A site that mixes hydrocarbon with polar groups poses two problems at once: a binder must cover the greasy patches closely, and it must compensate the polar atoms that it takes away from water. The site considered here, on a bacterial peptidase A2 domain-containing protein, combines leucines, isoleucines and cysteines with a histidine, glutamines and an aspartate-bearing loop.

Target sequence: MRDLAQFLHSHGYHEIQLTRSVVGHFHTRGTLNDREVEVLVDTGASCTCVAMSLVSELGLEHKEHEVSAGWAGGYLDQLVVEGANLRLGTFVPHPVSMAGLDFDQINAPLVAQGSAPVDIILGADVFDAHAAIIDCSAQCLFLR

Starting nanobody (VHH): EVQLVESGGGLVQAGGSLRLSCVASGITRGMSINAWYRQPPGNERDWVATIFSQLTNSADSVKGRFTVSRDNAKNTLYLQMNSLEPEDTATYYCWDFMRMIWGQGTLVTVSS

The two are predicted to dock like this:
């Protein structure tokens, strides 16, 4: 509670307020290269991802990445975005490579429910690097 | 290493039903965003349905006939296919969006 937050702040943690989406996921607002973004906080994601449409919109520097898994000759084209400046409230994570993926199939049902489309999925790479703590009852994410 | 394995495909008469399963192994953090795609013979891979938590979305061509679901305790994705048509003949693949991996596919053949 308030005592936990004070303790974590004294140990270098930044507090990031979360909201719950219509399906119970934690979201927050942030910026990517000063463009306001909707960030999904997903502990099930192994890496941080960015919507391909946002990569194009912002002209983000990227490299092509070929992914093949589970069967020969099958893959989904993706981009690896580097050097983009992510901010979460007052917290600036260490530089992280983000996988550029097509979010249309994720965002269509969210928008249909009245939610903003997700621009970024924050994943385990950031959580592990910054000793993440999620207080589900207080609806906040702590990163240091 | 995470692997996805589909099963449940086979030969079925038009109007019939099948339920496909996709079991994820090697998962340490659970499944998050998953989808079914299909590749008709000689054609490109087409999106079928996506599940994201409790939300689902399906291609117009299968809406009302196919239902995607997931059992998180079993790390298993399902596709319930009803009112099958010959046009549904394809190899069906499951996809894990966050891990960017495909399964090996399971063939569904719908005879007229």
């Amino acid at each position: 509670m308030r005592d936990l937050a004070q303790f974590l702040h004294s140990h270098g943690y930044h507090e990031i307020q979360l909201t719950r989406s219509v399906v119970g996921h934690f979201h927050t607002r942030g910026t990517l290269n000063d463009r306001e973004v909707e960030v999904l906080v997903d502990t099930g994601a192994s890496c941080t991802c960015v919507a391909m449409s946002l990569v194009s919109e912002l002209g983000l520097e990227h490299k092509e990445h070929e992914v093949s898994a589970g069967w020969a000759g099958g893959y989904l084209d993706q981009l690896v975005v580097e050097g983009a400046n992510l901010r979460l409230g007052t917290f600036v994570p260490h530089p992280v490579s983000m996988a550029g993926l097509d979010f249309d199939q994720i965002n269509a049902p969210l928008v249909a429910q009245g939610s903003a489309p997700v621009d970024i999925i924050l994943g385990a790479d950031v959580f592990d690097a910054h000793a993440a703590i999620i207080d589900c009852s207080a609806q906040c994410l702590f990163l240091r | 290493e995470v692997q996805l394995v589909e099963s449940g495909g086979g030969l079925v008469q038009a109007g019939g039903s099948l339920r496909l399963s996709c079991v994820a192994s090697g998962i340490t953090r659970g499944m998050s965003i998953n989808a079914w795609y299909r590749q008709p013979p000689g054609n490109e891979r087409d999106w079928v349905a996506t599940i994201f938590s409790q939300l689902t979305n399906s291609a117009d061509s299968v809406k009302g006939r196919f239902t995607v679901s997931r059992d998180n305790a079993k790390n298993t994705l399902y596709l319930q296919m009803n009112s099958l048509e010959p046009e549904d003949t394809a190899t069906y693949y499951c996809w894990d969006f966050m891990r960017m991996i495909w399964g090996q596919g399971t063939l569904v053949t719908v005879s007229s």

Residues are numbered sequentially along each chain, without an antibody numbering scheme. All structures and effects on binding are computed from a model of the complex, not measured. Each variant is compared with the parent, meaning the best design so far.

## Variant 1: position 99

The substitution is R to K at position 99, in the binder's CDR3 loop. The starting design has no reliable placement on the target, so the arginine's partners are unknown. Computed binding stays about level, and the parent is retained. The lysine, which preserves the positive charge, only grazes target S46.

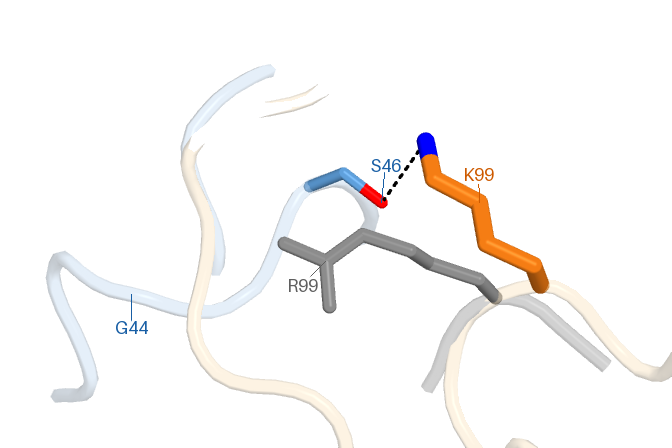
R to K at position 99 near target G44 and S46, with the old side chain gray, the new one orange and target residues blue. Here and below, any dashes link polar atoms that lie close in one sampled model; the text follows the consensus of the predictions, so the two can differ.

## Variant 2: position 97

Also in CDR3, F to R at position 97 exchanges an aromatic ring, its contacts unknown, for a flexible cation. This is predicted to impair binding, and F stays. The variant cannot be placed reliably either, so contacts offer no explanation.

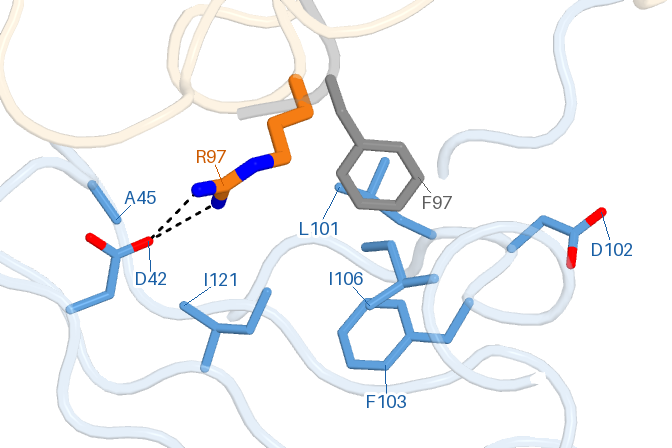
F to R at position 97, with target residues including D42, L101, F103 and I106.

## Variant 3: positions 32, 52 and 99

All three binding loops change: S to G at position 32 in CDR1, F to L at position 52 in CDR2, and R to G at position 99. None of the old residues has assignable contacts. Predicted binding is essentially unchanged, and the substitutions are dropped. The placement remains uncertain, and opposing effects could be cancelling.

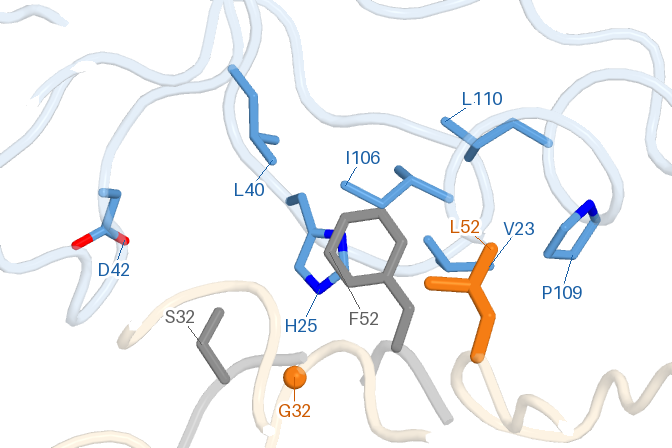
F to L at position 52 and S to G at position 32, with target residues including V23, H25 and I106.

## Variant 4: position 100

M to I at position 100 replaces a flexible CDR3 side chain, again without known partners, with a branched one. Computed binding goes up, making this the parent. The isoleucine rests against target C47. Its more restricted shape may cost less entropy to settle onto that nonpolar surface.

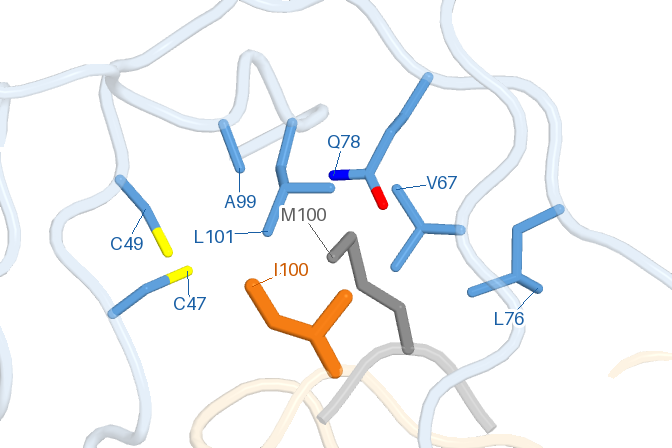
M to I at position 100, with target residues including C47, C49 and L101.

## Variant 5: position 52

F to I at position 52 removes a CDR2 ring that lies against target H25, I106 and L110. The change is predicted to improve binding and is carried forward. Isoleucine keeps only the I106 contact, while neighbouring binder S53 gains one with target V23. A smaller side chain may let the loop as a whole sit better.

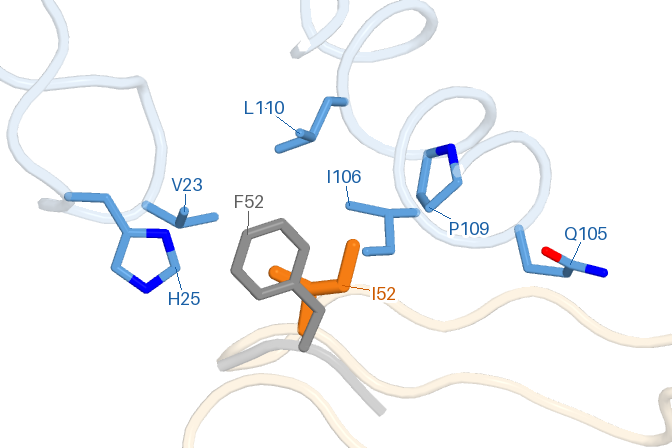
F to I at position 52, with target residues including V23, H25, I106 and L110.

## Variant 6: position 29

R to D at position 29 reverses a charge in CDR1, where the arginine skims target D42, T43 and G44. Computed binding goes down sharply, so the parent stands. The aspartate hydrogen-bonds to target S46, but the nanobody shifts: binder M98 leaves target A45, and binder I100 leaves target C47 and C49. In this background, the new bond apparently cannot repay the lost packing.

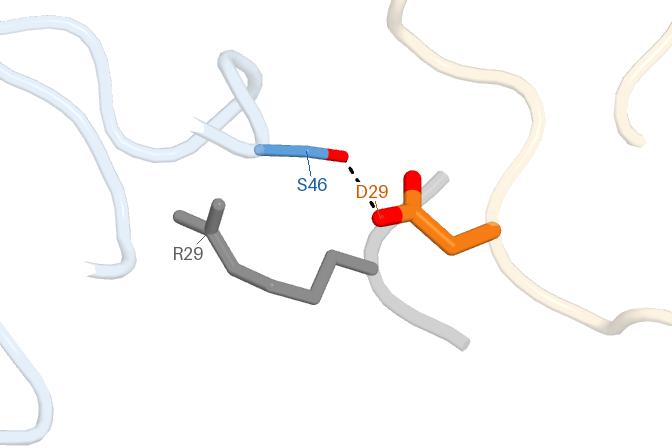
R to D at position 29 near target S46, with the old binder laid onto the new pose.

## Variant 7: position 97

F to Y at position 97 adds a hydroxyl to a ring nestled among target L101, D102, F103, I106 and I121. A large drop in computed binding follows, and the variant is set aside. It has no dependable placement. With the ring seated as in this parent, the mostly nonpolar surroundings may accommodate a hydroxyl poorly.

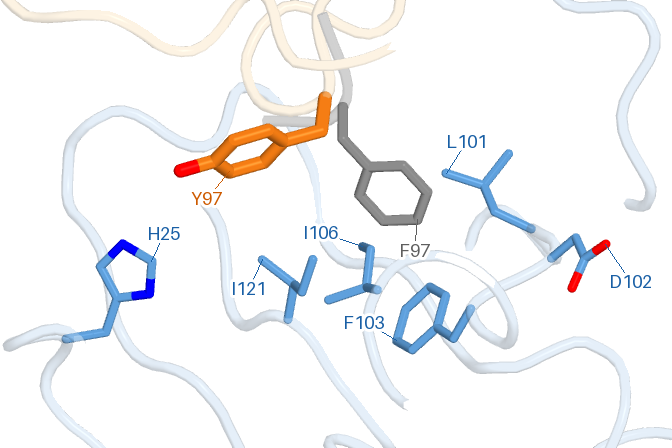
F to Y at position 97, laid onto the parent's pose, with target residues including L101, F103, I106 and I121.

## Variant 8: position 50

In CDR2, T to S at position 50 takes a methyl group from a residue touching target Q105. This is predicted to impair binding greatly, and threonine stays. The complex is no longer well defined. Since serine retains the hydroxyl, threonine's methyl and branched shape probably matter.

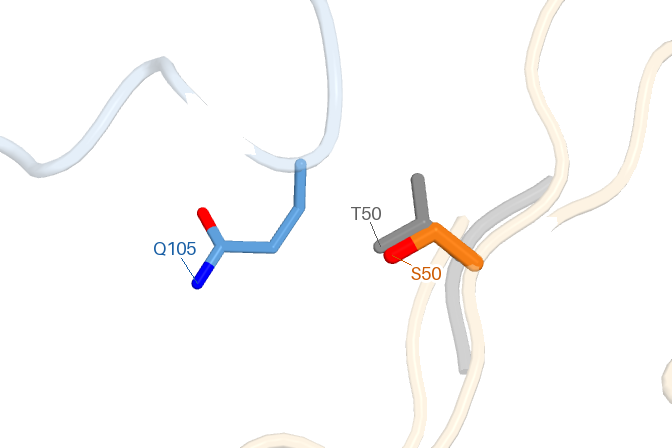
T to S at position 50, laid onto the parent's pose beside target Q105.

## Variant 9: position 99

R to S at position 99 shortens a residue that has a backbone hydrogen bond with target S46. Computed binding falls steeply, leaving the parent in place. The serine merely brushes S46, and binder I100 loses target C49. A long side chain may support this CDR3 conformation indirectly; the earlier lysine and glycine variants, which made little difference, had no settled parental pose to lose.

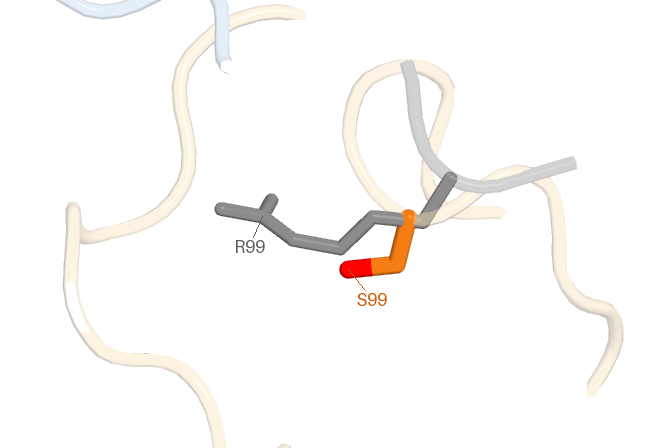
R to S at position 99, with the old binder laid onto the new pose and no target residue close enough to draw.

## Variant 10: positions 32, 33 and 57

This variant combines S to P at position 32, I to V at position 33 and N to Q at position 57. In CDR1, the serine hydrogen-bonds to target H25 and the isoleucine touches target H25 and I106; the CDR2 asparagine meets target P109. The set is predicted to impair binding severely and is discarded. No reliable pose emerges. Proline lacks serine's hydrogen-bonding groups, but any of the substitutions could be responsible.

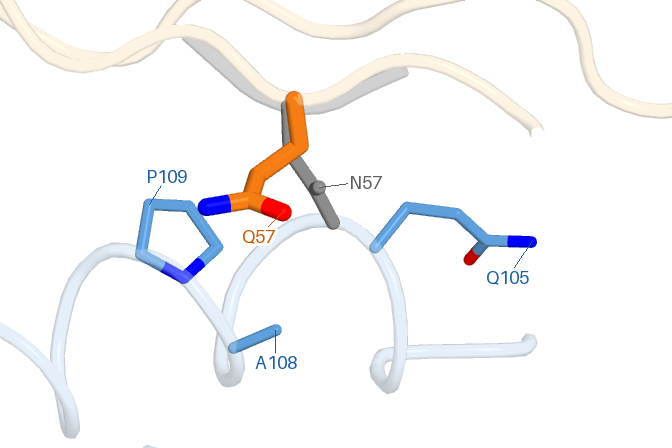
N to Q at position 57, laid onto the parent's pose near target Q105, A108 and P109.

## Variant 11: position 53

S to G at position 53 deletes a CDR2 side chain resting on target V23. Computed binding goes up, and the glycine joins the parent. It has only a glancing contact with V23, while binder I52 trades target I106 for H25. Glycine allows unusual backbone angles, which may let the loop relax.

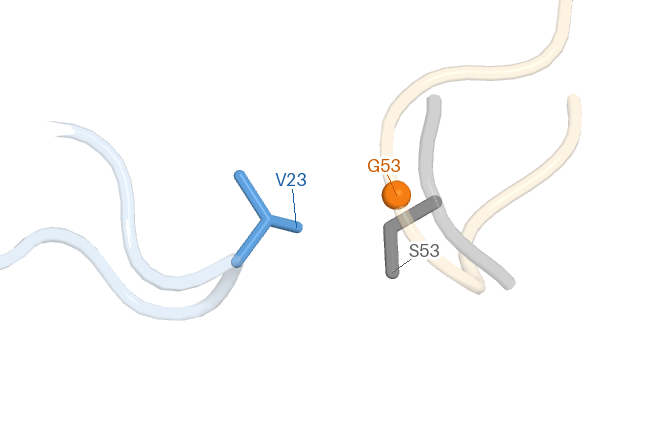
S to G at position 53 beside target V23.

## Variant 12: position 50

T to N at position 50 puts an amide where threonine now packs against target Q105 and I106. Computed binding goes far down, so threonine is kept. Asparagine scarcely reaches either residue, the nanobody shifts, and binder I100 loses target C49. Together with the serine result, this suggests that polarity cannot replace threonine's shape.

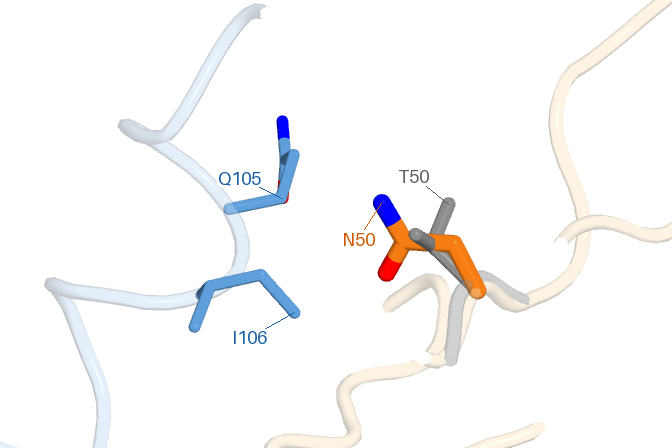
T to N at position 50 near target Q105 and I106, with the old binder laid onto the new pose.

## Variant 13: positions 33, 97 and 100

The substitutions are I to P at position 33, F to L at position 97 and I to L at position 100. On the target, the old residues respectively touch H25 and I106; L101, F103 and I106; and C49 and L101. The predicted loss of binding is large, and none is kept. The nanobody docks differently: its P33 has no consistent partner, its L97 retains only target L101, and its L100 moves to target H65, V67 and Q78. All remain nonpolar, so shape probably matters, though no single cause is isolated.

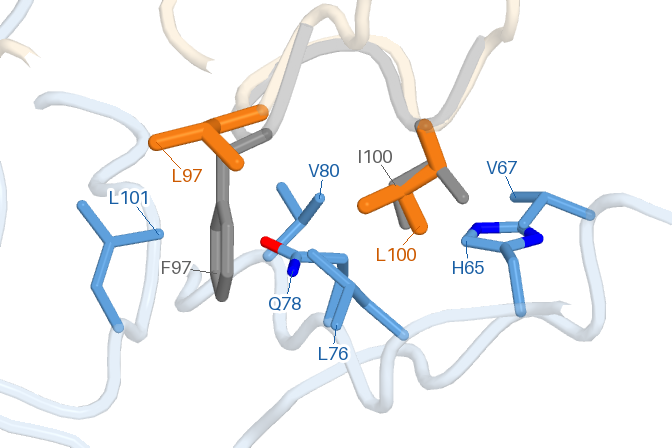
I to L at position 100 and F to L at position 97 near target H65, V67, Q78 and L101, with the old binder laid onto the new pose.

## Variant 14: positions 29, 30 and 97

Here R to D at position 29 comes with G to P at position 30 and F to Y at position 97. Neither old CDR1 residue has a steady partner, while the phenylalanine contacts target L101, F103 and I106. The combination is predicted to improve binding and becomes the parent.

The aspartate packs against target G44 and hydrogen-bonds to its backbone, despite the like charge of nearby target D42. The proline makes no lasting contact, and the tyrosine keeps only target I106. Binder N57 gains a hydrogen bond to the backbone of target Q105, and binder W95 reaches target L76. Both the aspartate and the tyrosine lower computed binding when tried alone in an earlier parent. Proline may organise CDR1 so that they fit, but the inherited binder G53 or their pairing could also explain the reversal.

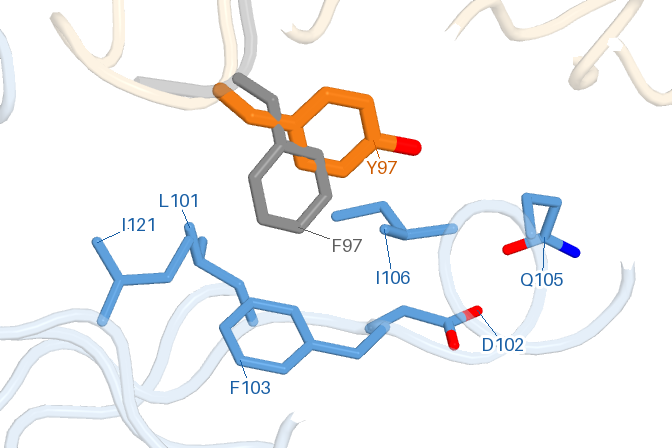
F to Y at position 97, with target residues including L101, F103, Q105 and I106.

## Variant 15: position 33

I to V at position 33 trims one carbon from a side chain lying against target H25 and I106. Computed binding goes down heavily, and isoleucine remains. The variant has no trustworthy pose. Isoleucine's full reach may be needed here, consistent with the earlier combinations containing valine or proline.

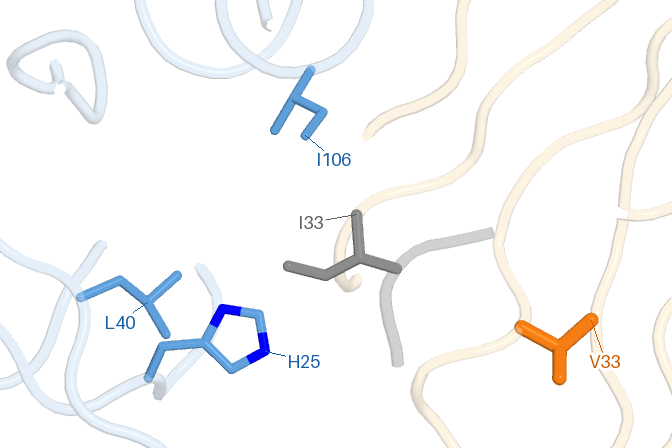
I to V at position 33, laid onto the parent's pose near target H25, L40 and I106.

## Variant 16: positions 32, 97 and 100

S to N at position 32, Y to W at position 97 and I to Y at position 100 all add bulk. The serine hydrogen-bonds to target H25, the old tyrosine touches target I106, and the isoleucine covers target C47, C49 and L101. Together they are predicted to impair binding strongly, and the parent is unchanged. Crowding is plausible, but without a reliable placement the cause stays open.

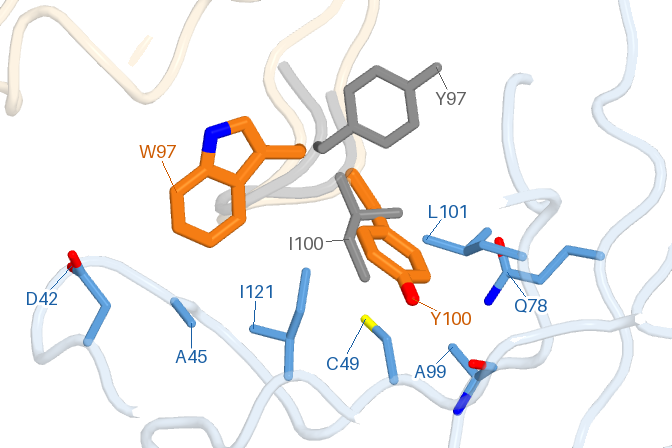
I to Y at position 100 and Y to W at position 97, laid onto the parent's pose, with target residues including C49, L101 and I121.

## The resulting design

Variant 14 is the best overall, with far better predicted binding than the start and a confidently modelled interface. It carries the new residues D29, P30, I52, G53, Y97 and I100.

Final sequence: EVQLVESGGGLVQAGGSLRLSCVASGITDPMSINAWYRQPPGNERDWVATIIGQLTNSADSVKGRFTVSRDNAKNTLYLQMNSLEPEDTATYYCWDYMRIIWGQGTLVTVSS

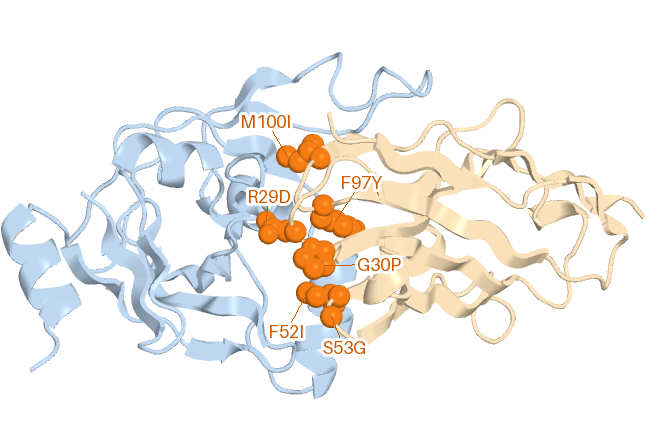
The whole final complex, with the target pale blue, the binder pale orange and side chains that differ from the start as orange spheres.

## What this target wants

The predictions favor compact, branched side chains at the binder's core: I100 on target C47, C49 and L101; I33 on target H25 and I106; T50 on target Q105 and I106; and I52 on target H25 and L110. They also favor a ring at binder position 97 against target I106, with F or Y preferred according to the surrounding sequence. Further packing, untested by substitution, comes from binder residues including L55 on target V23 and the helix around L110, M98 on target A45 and I121, and W95 and W102 on target L76.

Modelled hydrogen bonds link binder S32 to target H25, and binder D29, Q54, N57 and M98 to the target backbone at G44, V22, Q105 and S46, respectively. Binder G53 and R99 appear worth keeping, perhaps for loop shape.

The predictions argue against shortening binder residues 33, 50 or 99, placing a positive charge at 97, enlarging several contact residues together, or gaining a hydrogen bond at the expense of CDR3 packing.